Scientist: How does a nanobody grip a site where acidic and basic side chains sit among loops with exposed backbone and only modest nonpolar surface? The target is a DUF2795 domain-containing protein from Methanosarcina horonobensis.

Target sequence: MPVSAGVRKHKIWGKTMQTSPASVQKTLKDIEYPAEKRDLVEHARQHDASDDVINAIKNLPDKAYTSAADVNKELEDK

Starting nanobody: QVQLQESGGGLVQAGGSLRLSCAASGSTDGIRIMGWYRQAPGKQREFVAISWSGGNQVAGSVKGRFTISRDNAKNTVYLQMNSLEPEDTAVYYCNVKTDSGRYWGQGTQVTVSA

Modelled complex:
Amino acid sequence: MPVSAGVRKHKIWGKTMQTSPASVQKTLKDIEYPAEKRDLVEHARQHDASDDVINAIKNLPDKAYTSAADVNKELEDK
Amino acid sequence: QVQLQESGGGLVQAGGSLRLSCAASGSTDGIRIMGWYRQAPGKQREFVAISWSGGNQVAGSVKGRFTISRDNAKNTVYLQMNSLEPEDTAVYYCNVKTDSGRYWGQGTQVTVSA
């Protein structure tokens, strides 16, 4: 057995950036379109999104988003 | 604190053209996005076209028929609608997004008869 002194769950699982399009869209549920990426980030912060969700949004292309489907398209192209 | 004045709607036969205009006035500093959405009876409001600093974006369903343009000196966005079809019948809404707010026009009816 590998020895992890005082197993720190954060260190063991802290490398994952696994955020699904569904999690992002749940966070953006009530956002109004059109919206720029900065508006998506601002909305996510105001709705207490996790760091993983916020980082996923920050990794989106810097464009104007016209609908939830438009955001999903860019999330899936990653 | 932004007022929107829409014009150019009306009744037109299929194959015809209309040009919509939307002029923004008031506190127009910080306009980020100007554009158009539409809503047909019994349907959700849908994207038509937007103009912003990264360029123009037009919905696939109207690409090649509709063109968006913008006159920044007049804070006015235009939608040129060519080759109109009955399924283009809807209320067309101007939308303006500024640094501080979002504004929707009252809507202008476009009716395309067969």

Colleague: Every structure and binding effect we discuss is computed, not measured. Numbering runs sequentially along each chain, with no antibody scheme, and each step is compared with the baseline, the best design so far.

Scientist: Does Ile33Pro, in CDR1, gain or lose affinity?

Colleague: It loses a great deal of predicted affinity. The binder's Ile33 rests against target Pro34, and with proline no reliable complex emerges. Proline may remove useful nonpolar bulk or distort the loop.

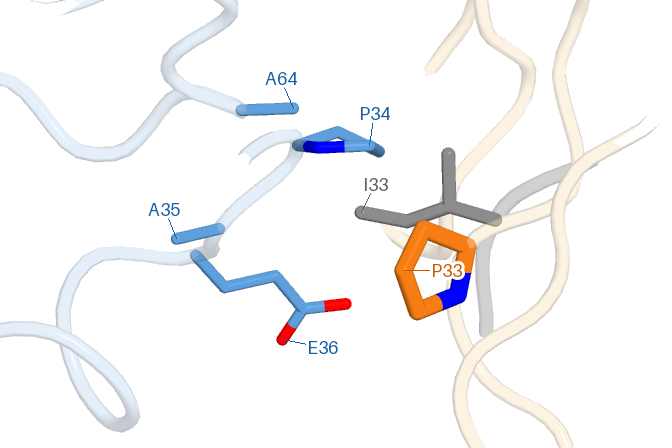
Ile33Pro, with the old side chain gray, the new one orange, and target Pro34, Ala35, Glu36 and Ala64 blue. Here and below, any dashes link polar atoms that lie close in one sampled model; the text goes by what most predictions agree on, which may be fewer bonds.

Scientist: Does Trp52Tyr, in CDR2, compromise binding?

Colleague: No, it's a predicted improvement and becomes the baseline. Tryptophan lies against target Glu36, Lys63 and Ala64. Tyrosine keeps the latter two contacts and hydrogen-bonds to the Ala64 backbone, which plausibly helps. Elsewhere, binder Arg32 gains a salt bridge to target Asp39, and binder Arg102 meets target Tyr33.

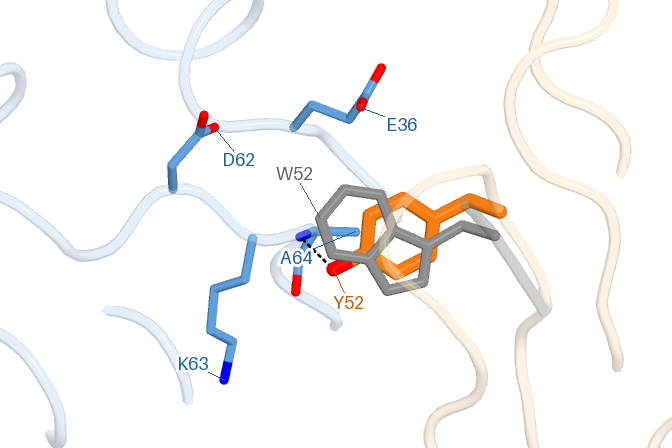
Trp52Tyr beside target Glu36, Asp62, Lys63 and Ala64.

Scientist: Describe how Ser53Gln, also in CDR2, binds.

Colleague: About as the baseline does, by prediction, so serine stays. Ser53 only grazes target Glu36, and glutamine finds no lasting partner. The bridge from binder Arg32 to target Asp39 disappears at no evident cost.

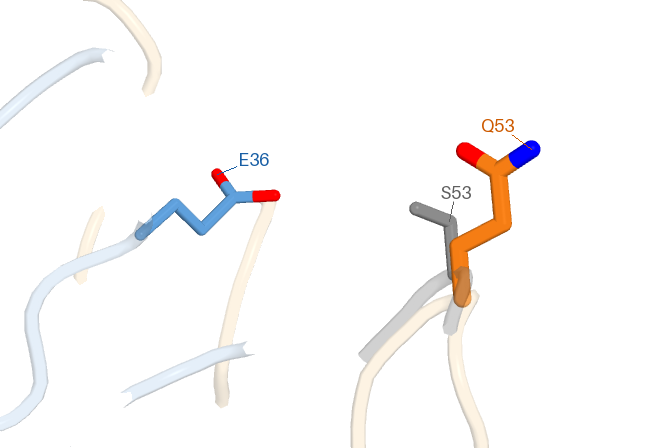
Ser53Gln beside target Glu36.

Scientist: Is Ile33Ser going to bind worse?

Colleague: Yes, far worse in the prediction. No dependable pose is found, perhaps because small, polar serine cannot replace isoleucine's packing against target Pro34 and Glu36.

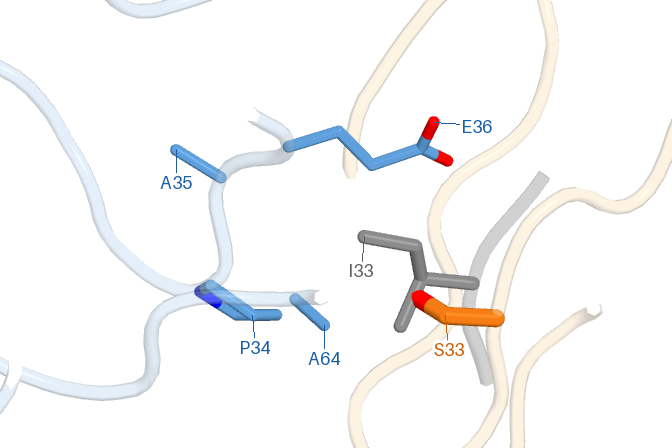
Ile33Ser with target Pro34, Ala35, Glu36 and Ala64.

Scientist: Tell me whether Ile50Lys, in CDR2, gains or loses affinity.

Colleague: Predicted affinity falls steeply. Ile50 covers target Pro34 and Thr66, whereas the lysine variant has no convincing placement. Burying a charge in that snug contact is probably costly.

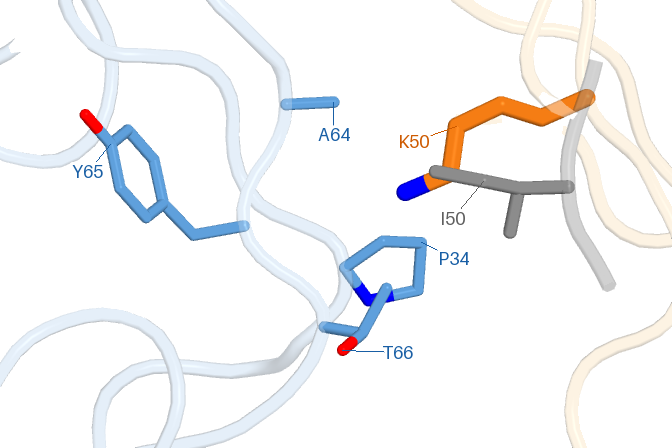
Ile50Lys with target Pro34, Ala64, Tyr65 and Thr66.

Scientist: Does Tyr52Arg compromise binding?

Colleague: Yes, it's predicted to. Arginine still touches target Lys63 and Ala64, adds salt bridges to Glu36 and Asp62, and bonds to the Asp62 backbone. But the Ala64 hydrogen bond goes, and binder Ile50 trades target Thr66 for Ala64. The new charge pairs apparently don't make up for tyrosine's fit.

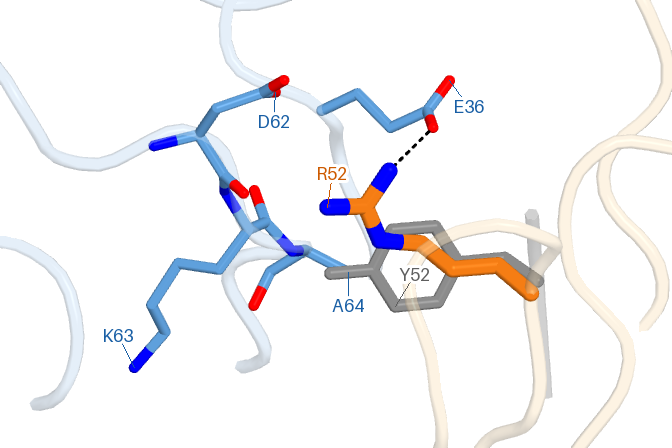
Tyr52Arg beside target Glu36, Asp62, Lys63 and Ala64.

Scientist: How does Asn95Arg/Arg102Phe, in CDR3, compare with the baseline?

Colleague: It's predicted to bind more tightly, and both swaps carry forward. Arg95 keeps asparagine's contact with target Pro34, adding a salt bridge to target Glu32 and a hydrogen bond to the target's Tyr33 backbone. Phe102 still lies against all three residues but gives up arginine's backbone bonds and Glu32 bridge. That charge pairing effectively moves to position 95, though neither swap can be credited alone.

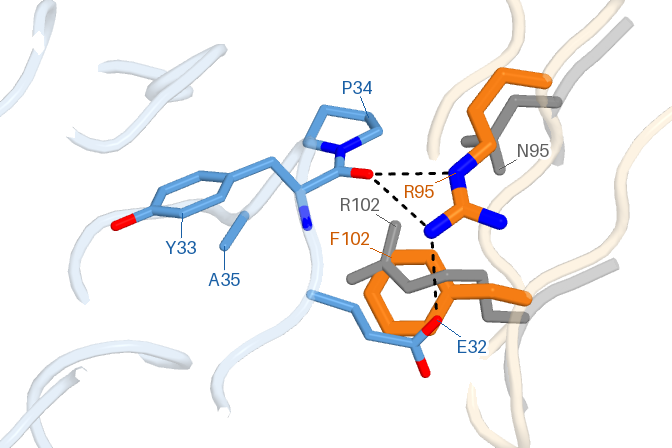
Asn95Arg/Arg102Phe with target Glu32, Tyr33, Pro34 and Ala35.

Scientist: Is Asp99Glu/Phe102His, also in CDR3, going to bind worse?

Colleague: No, better by prediction, so it becomes the baseline. Asp99, initially paired with target Arg38, has no stable partner by now, and the longer glutamate restores that salt bridge. His102 packs less widely than phenylalanine but hydrogen-bonds to the backbone of target Glu32 and Pro34. Either swap, or both, could supply the gain.

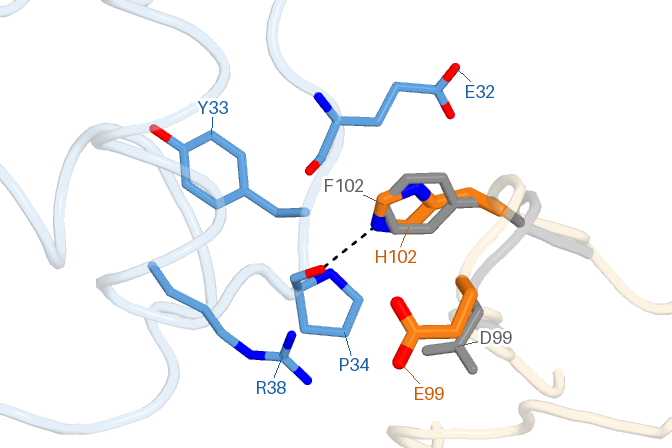
Asp99Glu/Phe102His with target Glu32, Tyr33, Pro34 and Arg38.

Scientist: Does Tyr52Trp/His102Arg gain or lose affinity?

Colleague: It loses predicted affinity. Tryptophan forfeits the hydrogen bond to target Ala64. Arg102 keeps histidine's backbone bonds and reaches target Asp39, but binder Arg32 and Arg95 lose their bridges to target Asp39 and Glu32, and binder Ile50 leaves target Pro34. Tyrosine's earlier advantage suggests position 52 explains some of the loss.

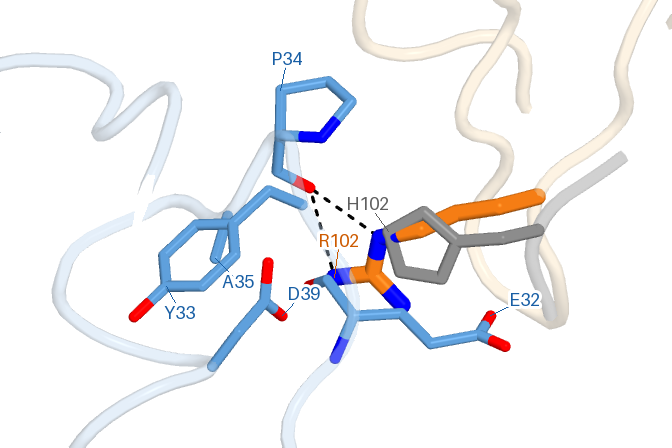
His102Arg with target Glu32, Tyr33, Pro34 and Asp39.

Scientist: Does Arg32Trp, in CDR1, compromise binding?

Colleague: Yes, severely, according to the prediction. Arg32 bridges target Glu36 and Asp39 despite the like charge of target Arg38 nearby. Tryptophan holds no lasting contact, and binder Glu99 loses its bridge to Arg38. Binder Lys97 picks up Asp39, but that seems a poor substitute.

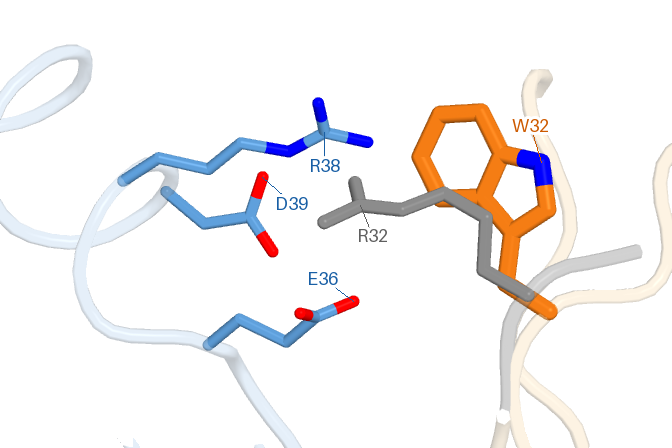
Arg32Trp beside target Glu36, Arg38 and Asp39.

Scientist: Describe how Ser53Arg binds.

Colleague: Its modelled binding roughly matches the baseline, which stays. Serine brushes target Glu36, yet arginine forms no stable pair with that acid. Being near an opposite charge doesn't guarantee a salt bridge.

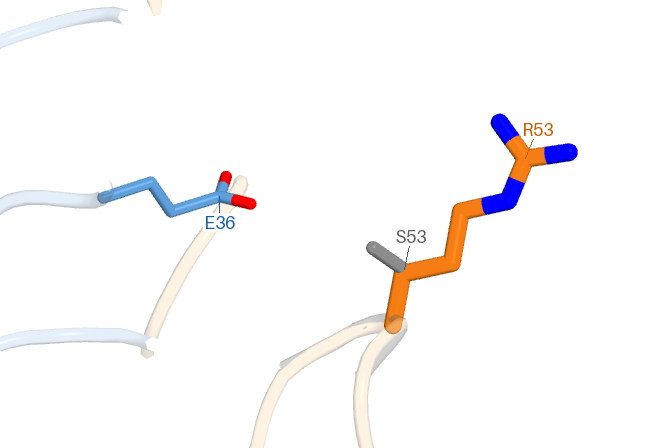
Ser53Arg beside target Glu36.

Scientist: On this baseline, is Ile33Pro going to bind worse?

Colleague: Yes, it's again predicted far worse. Isoleucine's contact with target Pro34 gives way to an uncertain pose, so the swaps adopted since don't appear to make it dispensable.

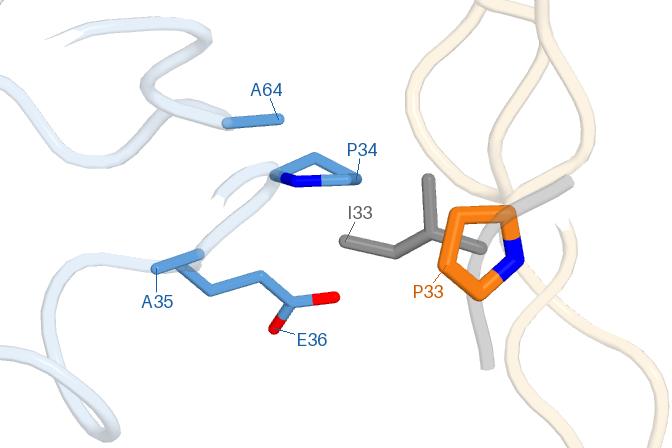
Ile33Pro with target Pro34, Ala35, Glu36 and Ala64.

Scientist: Tell me whether Arg32Glu/Ile33Pro gains or loses affinity.

Colleague: It loses heavily in computed affinity. Glutamate replaces arginine's salt bridges with a negative charge beside target Glu36, which should repel it. Binder Glu99 loses its bridge to target Arg38, and binder His102 its backbone bond to target Glu32. Proline does touch target Pro34 here, but it is already damaging alone, so the charge reversal's share is unclear.

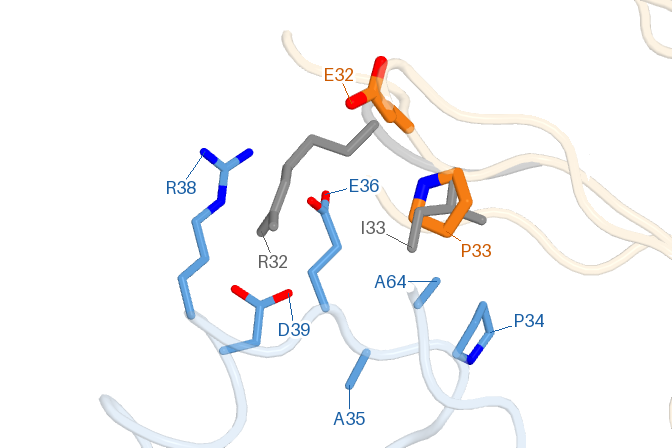
Arg32Glu/Ile33Pro with target Pro34, Glu36, Arg38 and Asp39.

Scientist: Does Arg32Tyr/Tyr52Val compromise binding?

Colleague: Yes, predicted binding is much poorer, with no trustworthy complex to inspect. Tyrosine lacks the charge that pairs with target Glu36 and Asp39, and valine lacks the ring and hydroxyl available for target Ala64. Both could matter.

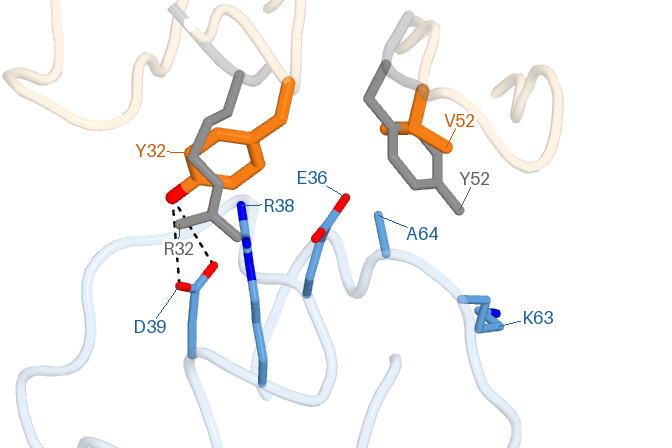
Arg32Tyr/Tyr52Val with target Glu36, Asp39, Lys63 and Ala64.

Scientist: How does Ile33Tyr/Tyr52Phe bind compared with the baseline?

Colleague: Far more weakly, by prediction, and without a settled pose. Tyrosine may be too bulky for isoleucine's place against target Pro34, while phenylalanine has no hydroxyl to offer the target's Ala64 backbone. Their effects can't be separated.

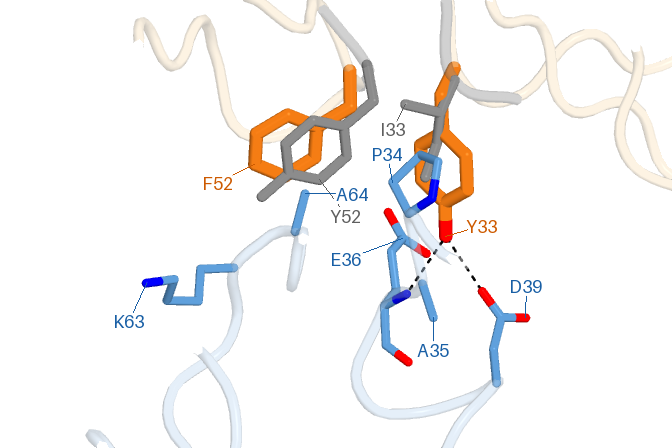
Ile33Tyr/Tyr52Phe with target Pro34, Glu36, Lys63 and Ala64.

Scientist: Is Ile33Ser/His102Arg going to bind worse?

Colleague: Yes, it's expected to be far worse. In the baseline, Ile33 meets target Pro34 and His102 bonds to the neighbouring target backbone, but this variant cannot be placed reliably. Ile33Ser alone is very harmful in an earlier step, so it may be enough to explain this.

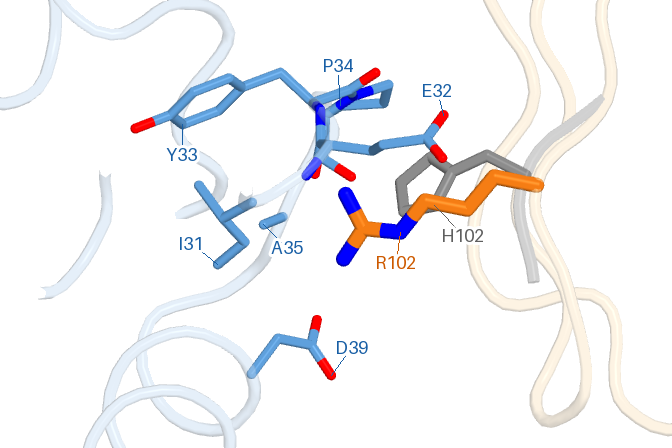
His102Arg, with the variant laid onto the earlier design's pose, beside target Glu32, Tyr33, Pro34 and Asp39.

Scientist: Which design comes out best overall?

Colleague: The one carrying Trp52Tyr/Asn95Arg/Asp99Glu/Arg102His. It's predicted to bind far better than the start, with a confidently modelled interface.

Final sequence: QVQLQESGGGLVQAGGSLRLSCAASGSTDGIRIMGWYRQAPGKQREFVAISYSGGNQVAGSVKGRFTISRDNAKNTVYLQMNSLEPEDTAVYYCRVKTESGHYWGQGTQVTVSA

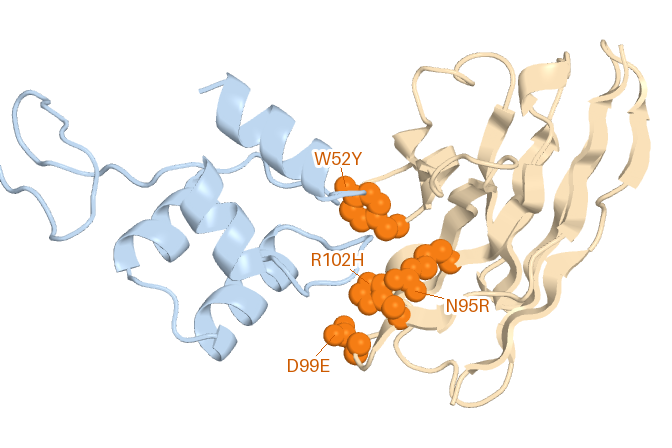
The whole final complex, with the target pale blue, the binder pale orange, and side chains that differ from the start as orange spheres.

Scientist: So what does this target want from a binder?

Colleague: The predictions favor a nonpolar centre over target Pro34 and Thr66, supplied by binder Ile33 and Ile50 along with framework Tyr37 and Phe47, which no step varies. Around it, they favor hydrogen bonds to the target's backbone: binder Tyr52 and Gln57 to Ala64, Arg95 to Tyr33, and His102 to Glu32 and Pro34.

They also favor well-placed charges: binder Arg32 facing target Glu36 and Asp39, binder Arg95 facing target Glu32, and binder Glu99 facing target Arg38. The CDR3 gains are supported only as pairs of swaps, and binder position 53 seems to matter little.

On the binder, the predictions argue against proline or serine at 33, lysine at 50, and giving up arginine at 32. They also argue against trading Tyr52 for tryptophan or arginine, even when the trade brings extra salt bridges.